# Designing a minibinder against a KilA-N domain protein

How can one small protein cover a surface that is partly oily and partly charged? Our target, a KilA-N domain-containing protein from Alcaligenes xylosoxydans xylosoxydans, presents aromatic and aliphatic side chains on helices, bordered by arginines and glutamates. A binder must shield the nonpolar groups from water without stranding the charges. Everything said here about structure and binding comes from computation, not measurement.

Target sequence: MPSALIIEPGDDRVPADVREMFLCAEAGDGFFYATGIAKRYGKEPHEWLRLPKTSEWLAAVSRYYEIPVDQCVRTKRGGEGKGTWLHRALRGPFAQWLDVDLSVWVDMQRAEAWKHLISSGEFSAALEMFAAIEKAGATNV

Starting binder: SLKEGVKELKRLVRAFLKAFKKLKKLVKASKPGDYSPETRALIREVKRLFREVLEAVIELWYYPQVREEVVEIIHEGDQ

The two are predicted to dock like this:
């Protein structure tokens, strides 16, 4: 019966407008506006995209999401949101390259999502059942 | 879109709850560690649905404006 809580990130070191740009799912289905975010940190997305480690991240995202590498990066040539848009799975590595506080904030979204999910009695009960099944040695799933 | 994402989360949660309800009955009726092929398949399905719900919640959590609705949806089965 507690009121629905919105867990604020609680970190003023990540500017609100940067947080909103990370939130921005252009009508494009889970892409975020990397150009705007990088600009706040005095950087440009191409600096990150040319790094060898980034190629490894793109390849991994491509494999796990089954999306061609060249479709994990979108470029908009004009108008509002001009620049580079990146697939949502790249939020973590992109943030790590930009700023430690930003990286922590991104990780916090995942942690908060998990915490809220397992606060549900049914989802918590499912985890307990999975653990009990594992103890019994019953399943390889 | 956010509306489509929220609708998808609702669908996933309801599918999970239905499958988990059936799984609870099958597990209760089984000897621990001795599950039928049907029950083993359902264990895998419920685990898969759990993961899909989690992934949907994570993505939606980036959008503060839907967080209250997301919380309501994931508690839909709690009575």
């Amino acid at each position: 019966m507690p009121s629905a809580l919105i867990i604020e990130p609680g970190d003023d070191r990540v500017p609100a407008d940067v947080r909103e740009m990370f939130l921005c799912a252009e009508a494009g289905d889970g892409f975020f506006y990397a150009t705007g975010i990088a600009k706040r940190y005095g950087k440009e997305p191409h600096e990150w995209l040319r790094l060898p480690k980034t190629s490894e991240w793109l390849a991994a995202v491509s494999r796990y999401y089954e999306i061609p590498v060249d479709q994990c990066v979108r470029t908009k040539r004009g108008g509002e949101g001009k620049g580079t848009w990146l697939h949502r799975a790249l939020r973590g590595p992109f943030a790590q390259w930009l700023d430690v506080d930003l990286s922590v904030w991104v990780d916090m979204q995942r942690a908060e999502a998990w915490k809220h999910l397992i606060s549900s009695g049914e989802f918590s009960a499912a985890l307990e059942m999975f653990a009990a099944i594992e103890k019994a040695g019953a399943t390889n799933v | 879109s956010l509306k489509e994402g929220v609708k998808e989360l609702k669908r996933l949660v309801r599918a999970f709850l239905k499958a988990f309800k059936k799984l609870k009955k099958l597990v209760k009726a089984s000897k621990p560690g001795d599950y039928s092929p049907e029950t083993r398949a359902l264990i895998r399905e419920v685990k898969r649905l759990f993961r899909e719900v989690l992934e949907a919640v994570i993505e939606l959590w980036y959008y503060p404006q839907v967080r209250e609705e997301v919380v309501e949806i994931i508690h839909e089965g709690d009575q």

The binder has 79 residues in three helices. Each round makes substitutions in the best design so far, the parent, and compares the result with it.

## Round 1: Glu52Leu

Binder Glu52, in helix 2, has no steady contact with the target. After Glu52Leu, the predicted affinity is about the same, and the parent stays. Leucine finds no steady partner either, which probably explains the indifference.

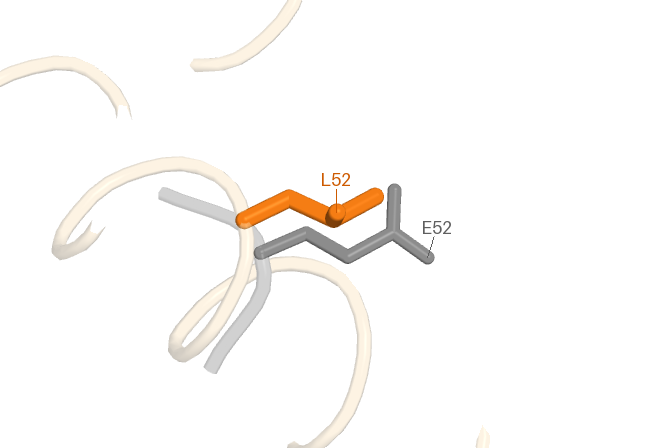
Glu52Leu, with no target residue near enough to draw; close-ups show old side chains in gray, new ones in orange and target residues in blue. Here and below, any dashes link polar atoms that lie close in one sampled model; the text follows the consensus of the predictions, so the two can differ.

## Round 2: Tyr62Gly

Binder Tyr62, at the end of helix 2, rests against target Leu23, Arg91, Trp105 and Gln109. Carrying Tyr62Gly, the binder is predicted to bind like the parent, which is retained.

Glycine only grazes the target, and binder Trp61 and Arg67 lose target Gln109. However, binder Glu55 gains a salt bridge to target Arg91. Such rearrangements may offset the missing ring.

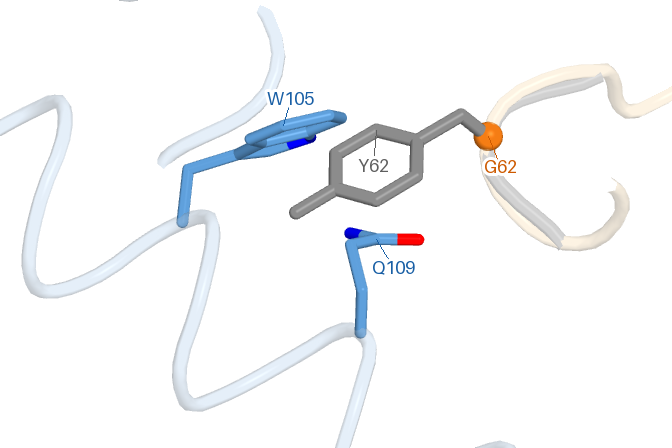
Tyr62Gly beside target Trp105 and Gln109, with the old binder overlaid on the new pose.

## Round 3: Asp78Thr

Binder Asp78, in the tail, hydrogen-bonds to target Ser120 and the backbone of Gly121 and Glu122, but lies near Glu122's negative charge. With Asp78Thr in place, the modelled binder appears to match the parent, so aspartate stays. Threonine simply leans on target Gly121 and Glu122. Lost hydrogen bonds and relieved repulsion may cancel.

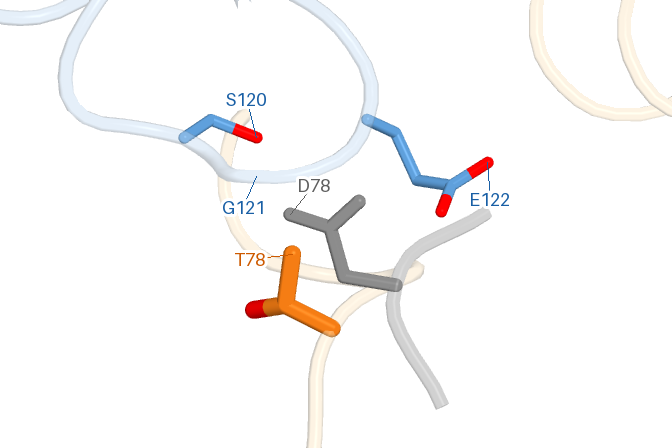
Asp78Thr with target Ser120, Gly121 and Glu122.

## Round 4: Gly33Trp

Binder Gly33, in the first loop, brushes target Ala136. After Gly33Trp, the computed affinity is essentially unchanged, and the substitution is dropped. Although binder Pro32 now meets target Ala136, the tryptophan makes no steady contact and presumably has little to bury itself against.

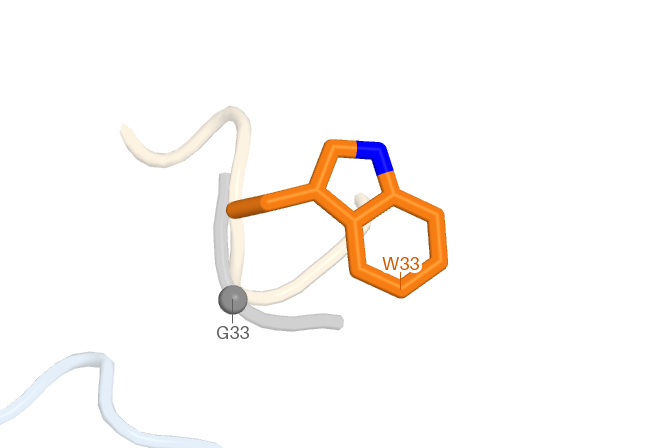
Gly33Trp, with the old binder overlaid on the new pose and no target residue within drawing range.

## Round 5: Glu52Leu and Tyr63Phe

Binder Glu52 still lacks a partner, while Tyr63, just past helix 2, touches target Leu23. Carrying Glu52Leu and Tyr63Phe, the binder is predicted to bind better and becomes the parent.

Phe63 lies across target Arg19, Glu20 and Leu23, whereas Leu52 only skims target Arg88. Since Glu52Leu alone was neutral, Phe63 is the likelier contributor, though the two could cooperate. Without its hydroxyl, the ring may settle more easily against the leucine and the carbon stems of the charged residues.

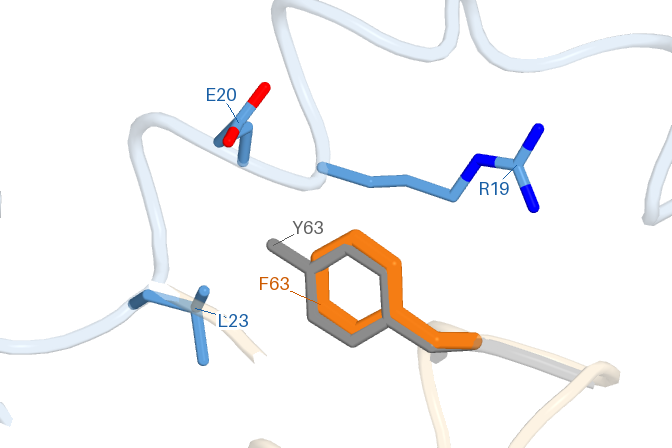
Tyr63Phe against target Arg19, Glu20 and Leu23, with the old binder overlaid on the new pose.

## Round 6: Ile58Thr and Tyr62Gly

In helix 2, binder Ile58 contacts target Arg110 and Ala113. Binder Tyr62 now touches target Arg19, Phe22, Trp105 and Gln109, and its backbone hydrogen-bonds to Arg19. With Ile58Thr and Tyr62Gly in place, the modelled binder appears to outbind the parent, and both are carried forward.

Thr58 meets target Gln109 and Arg110, Gly62 keeps the backbone bond, and binder Leu54 gains target Arg110 and Ala113. Smaller side chains may let helix 2 seat more closely. Glycine alone was neutral in the starting design, so the gain may depend on the combination.

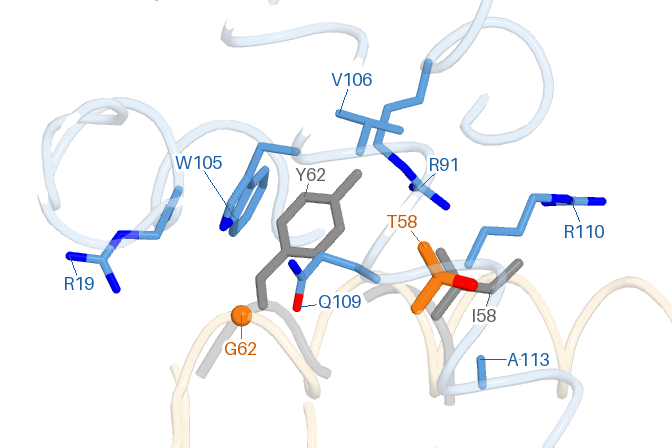
Ile58Thr and Tyr62Gly among target Arg19, Arg91, Trp105, Gln109 and Arg110.

## Round 7: Phe16Met and Glu55Val

Binder Phe16, in helix 1, packs against target Phe123 and Ala126. Binder Glu55, in helix 2, touches target Arg88 and forms salt bridges with Arg91 and Arg110. After Phe16Met and Glu55Val, the predicted affinity is lower, and neither is kept.

Met16 retains only target Phe123, and Val55 only target Arg88. Reduced nonpolar packing, lost charge pairing or both could be responsible.

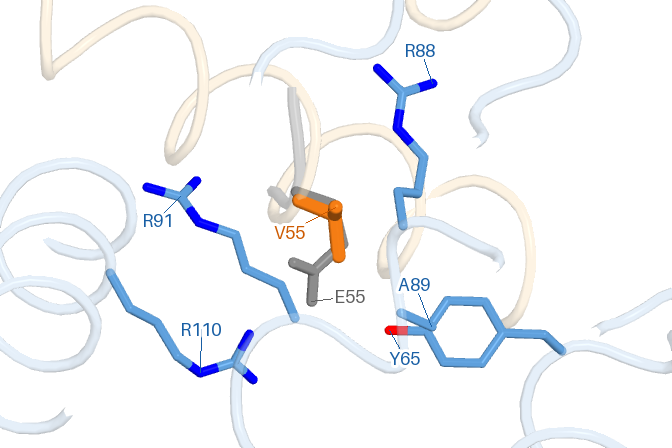
Glu55Val near target Arg88, Arg91 and Arg110.

## Round 8: Glu59Ala

Binder Glu59, in helix 2, forms salt bridges with target Arg88 and Arg91. Carrying Glu59Ala, the binder is expected to bind worse than the parent, so glutamate stays. Alanine touches target Leu23 but cannot pair with an arginine. This lone substitution suggests that a negative charge here matters.

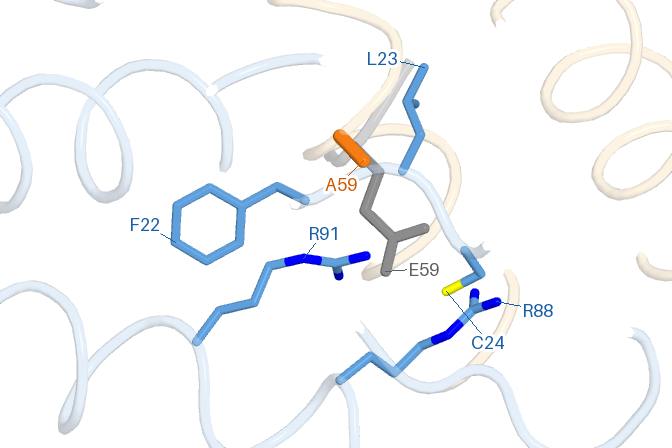
Glu59Ala with target Leu23, Arg88 and Arg91.

## Round 9: Arg40Leu and Thr58Asn

In helix 2, binder Arg40 grazes target Asn140 and Val141, and Thr58 sits against target Gln109 and Arg110. With Arg40Leu and Thr58Asn in place, the modelled binder appears to fall far below the parent and is discarded. No reliable arrangement of the complex emerges, so contacts cannot explain the result or tell us which substitution caused it.

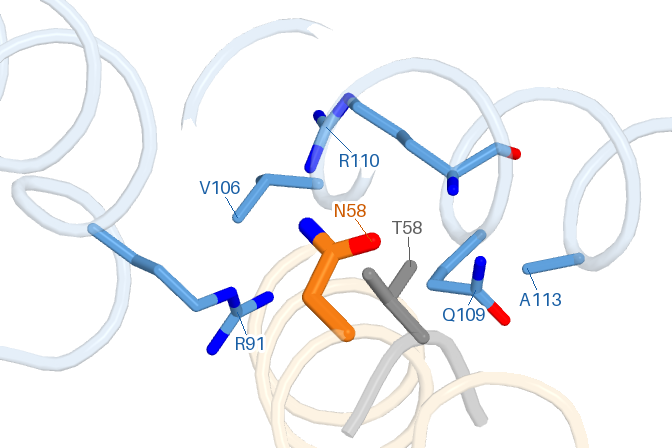
Thr58Asn near target Arg91, Gln109 and Arg110, with the variant overlaid on the parent's pose.

## Round 10: Phe63Ala and Ile74Val

Binder Phe63 covers target Arg19, Glu20 and Leu23. Binder Ile74, in helix 3, contacts target His116, Leu117 and Phe123. After Phe63Ala and Ile74Val, the computed affinity is much lower, and the parent stands.

Ala63 has no steady partner, Val74 loses target His116, and binder Gly62 loses its bond to target Arg19. Removing the ring looks like the larger disturbance, but the effects are not separated.

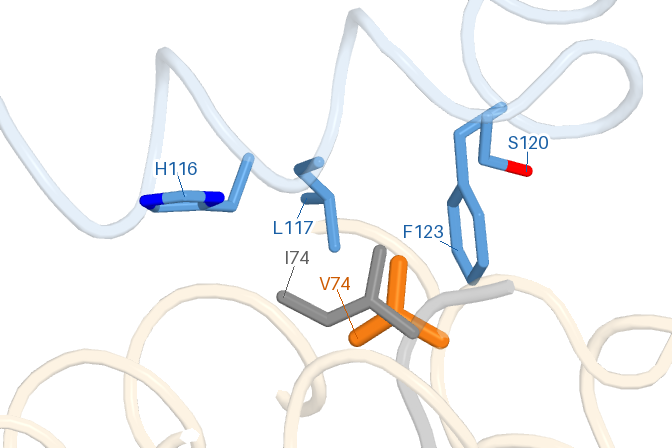
Ile74Val beside target His116, Leu117, Ser120 and Phe123.

## Round 11: Thr58Ile and Phe63His

Binder Thr58 adjoins target Gln109 and Arg110, and Phe63 lies on target Arg19, Glu20 and Leu23. Carrying Thr58Ile and Phe63His, the binder is predicted to bind far worse, and both are rejected.

Ile58 trades target Gln109 for Ala113, and binder Leu54 loses target Arg110. His63 hydrogen-bonds to target Glu20 and keeps Leu23, but leaves Arg19. Either change could undo an earlier gain: isoleucine by altering how the helix sits, histidine by making the ring polar.

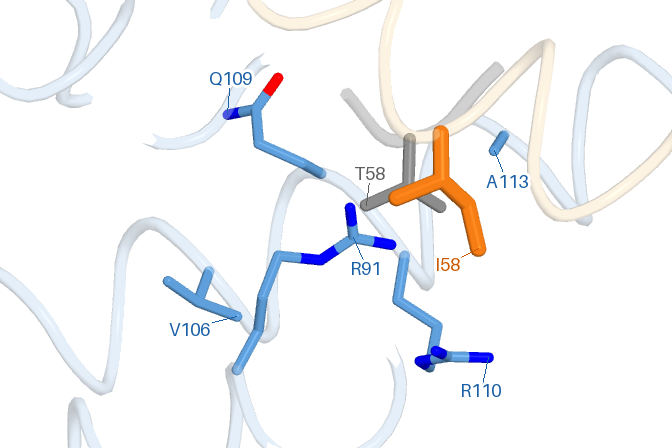
Thr58Ile near target Gln109, Arg110 and Ala113.

## Round 12: Leu54Phe

Binder Leu54, midway along helix 2, nestles among target Arg110, Ala113, Trp114 and Leu117. With Leu54Phe in place, the modelled binder appears to equal the parent, so leucine remains. Phenylalanine has the same partners, while binder Ile74 loses target Phe123. The site seems to tolerate extra bulk without rewarding it.

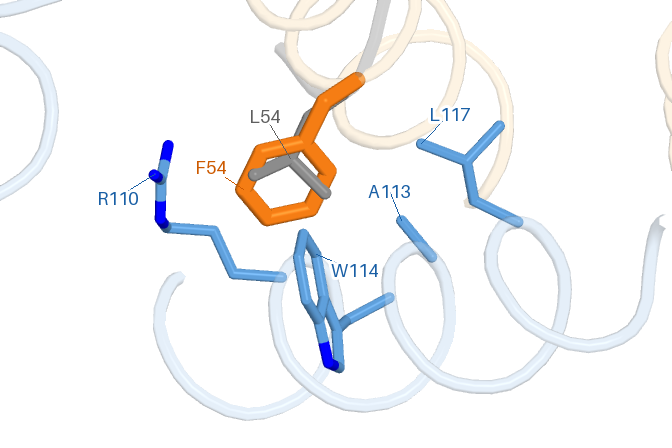
Leu54Phe among target Arg110, Ala113, Trp114 and Leu117.

## Round 13: Gly33Asn and Arg48Tyr

Binder Gly33 brushes target Ala136, and Arg48, in helix 2, brushes target Tyr65. After Gly33Asn and Arg48Tyr, the predicted affinity is about the same, and neither is adopted.

Asn33 rests on target Ala136, and Tyr48 hydrogen-bonds to the backbone of target Asp29. At the rim, such contacts may do little more than replace those with water.

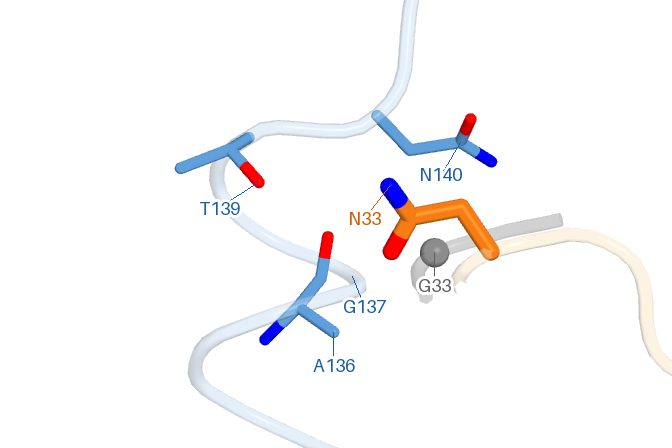
Gly33Asn near target Ala136, Gly137, Thr139 and Asn140.

## Round 14: Leu2Met and Ile43Met

Binder Leu2, in helix 1, is only marginally in contact with target Leu23, while Ile43, in helix 2, touches target Ile133. Carrying Leu2Met and Ile43Met, the binder is expected to bind like the parent, which stays.

Met2 remains marginal. Met43 adds target Phe130 and Glu134, but binder Ile74 loses its backbone hydrogen bond to target Ser120. Gains and losses may balance.

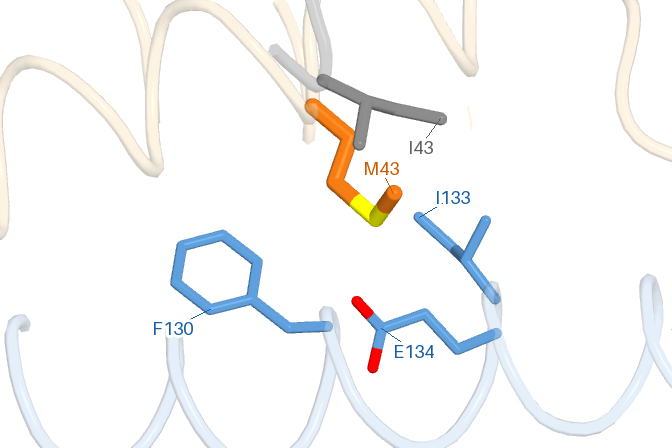
Ile43Met with target Phe130, Ile133 and Glu134.

## Round 15: Ala56Gln

Binder Ala56, in helix 2, just reaches target Arg88. With Ala56Gln in place, the modelled binder appears to outbind the parent and replaces it.

Gln56 hydrogen-bonds to target Arg88. Binder Glu59 also gains a bond to the backbone of target Cys24, and Leu52 meets target Gly28. The longer side chain probably helps by bringing a hydrogen-bond acceptor to the arginine and steadying this edge.

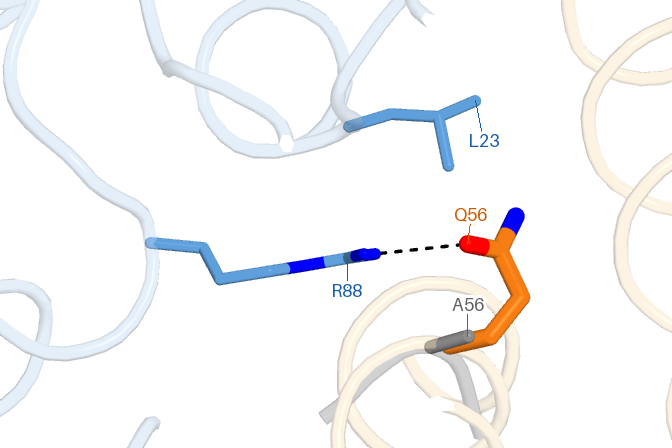
Ala56Gln beside target Leu23 and Arg88.

## Round 16: Ser1Glu and Phe50Ile

Binder Ser1, at the chain's tip, grazes target Leu23. Binder Phe50, in helix 2, is surrounded by target Trp114, Leu117, Phe123, Ala126, Leu127 and Phe130. After Ser1Glu and Phe50Ile, the computed affinity is far lower, and the pair is dropped.

Glu1 has no steady contact, and Ile50 keeps only target Phe123. An underfilled hydrophobic pocket is the likeliest explanation, although Phe50Ile is not tested alone.

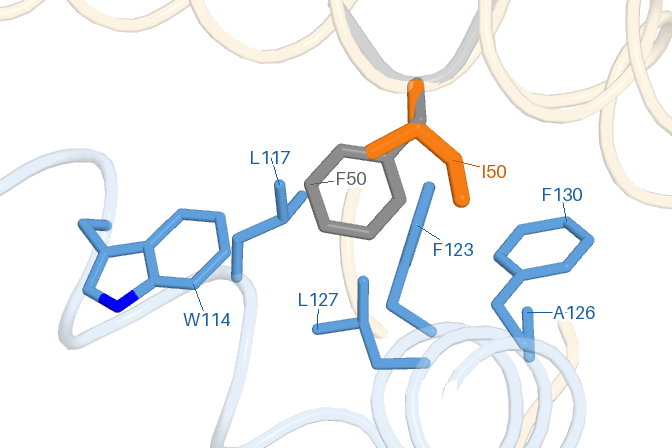
Phe50Ile with target Trp114, Leu117, Phe123, Ala126, Leu127 and Phe130.

## Round 17: Phe16Leu and Leu52Tyr

Binder Phe16 contacts target Glu122, Phe123 and Ala126, and Leu52 now lies against target Gly28 and Asp29. Carrying Phe16Leu and Leu52Tyr, the binder is predicted to bind much worse and is set aside.

The complex cannot be placed with confidence, so there are no contacts to interpret. Both replacements of Phe16 accompany predicted losses, but each comes with a second substitution.

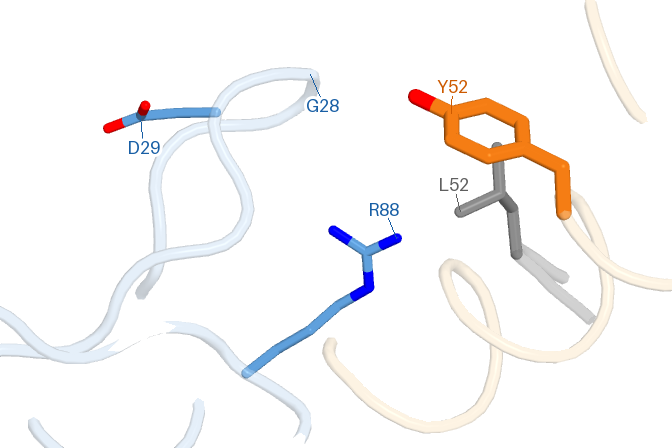
Leu52Tyr near target Gly28, Asp29 and Arg88.

## Round 18: Gly62Tyr

Binder Gly62 hydrogen-bonds through its backbone to target Arg19. With Gly62Tyr in place, the modelled binder appears to underperform the parent by a wide margin, so glycine stays.

The restored ring contacts target Phe22, Arg91, Trp105 and Gln109, but the Arg19 bond disappears, as does binder Glu8's bond to target Gly28. Tyrosine and glycine tied in the starting design, so the ring probably conflicts with the fit that later substitutions produced. A residue's value depends on its surroundings.

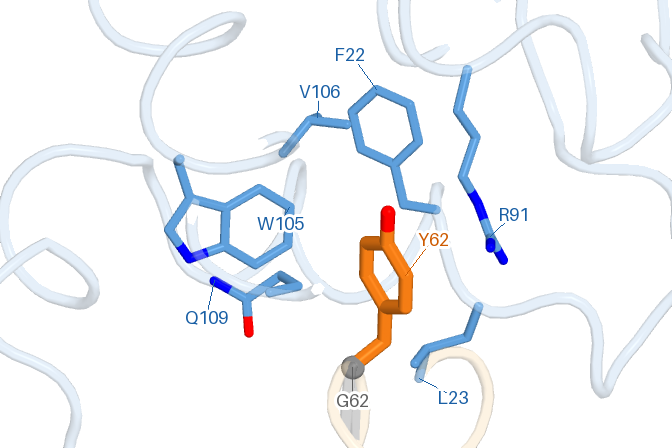
Gly62Tyr among target Phe22, Arg91, Trp105 and Gln109, with the old binder overlaid on the new pose.

## Round 19: Val13Trp and Arg67Thr

Binder Val13, in helix 1, lightly touches target Phe123, and Arg67, in helix 3, lightly touches target Gln109. After Val13Trp and Arg67Thr, the predicted affinity is much lower, and the parent is kept.

Trp13 packs against target Phe123, and Thr67 has no steady partner. Binder Phe50 loses target Leu117, and Leu52 loses target Gly28 and Asp29. Tryptophan may crowd the interface, but Thr67 could also contribute.

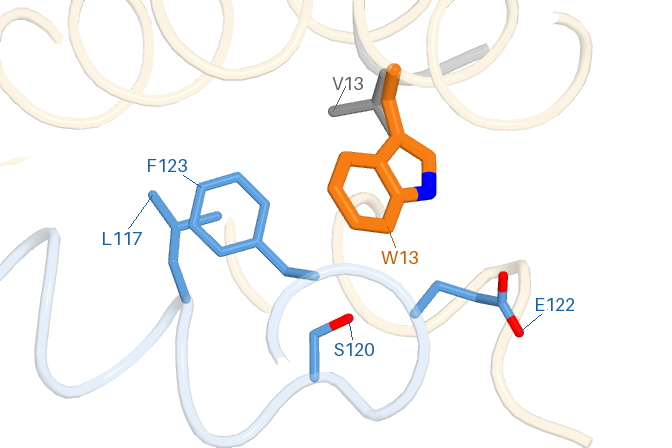
Val13Trp near target Leu117, Ser120, Glu122 and Phe123.

## What this target wants

The best design comes from round 15 and carries Glu52Leu, Ala56Gln, Ile58Thr, Tyr62Gly and Tyr63Phe. It is predicted to bind far better than the starting binder, with a confidently modelled interface.

Final binder: SLKEGVKELKRLVRAFLKAFKKLKKLVKASKPGDYSPETRALIREVKRLFRLVLEQVTELWGFPQVREEVVEIIHEGDQ

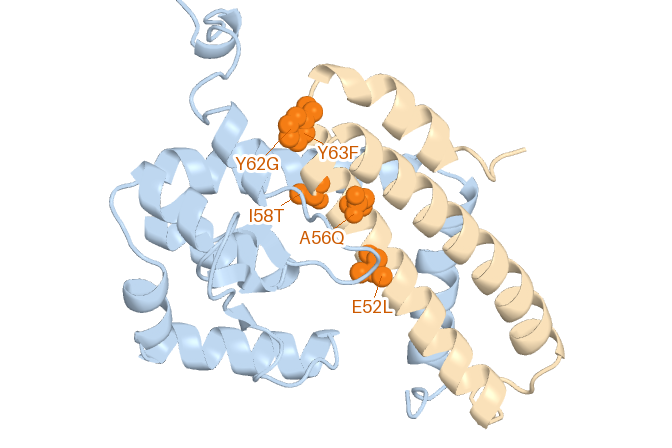
The final complex, with the target in pale blue, the binder in pale orange and side chains that differ from the start as orange spheres.

The predictions favor a hydrophobic center built on binder Phe50, supported by Phe16 and by leucine or phenylalanine at 54, covering the region around target Trp114, Leu117 and Phe123. Beside it, they favor acids at binder positions 55 and 59 and glutamine at 56, facing target Arg88, Arg91 and Arg110. At the end of helix 2, they favor threonine at 58 together with glycine at 62, followed by a nonpolar ring at 63 over target Leu23.

Changes at binder positions 33, 43, 48 and 78 bring little predicted benefit. The clearest things to avoid are removing the charge at 59 and returning tyrosine to 62 in the final design. Paired substitutions also argue, less firmly, against shrinking the rings at 16, 50 and 63, making 63 polar, or placing tryptophan at 13.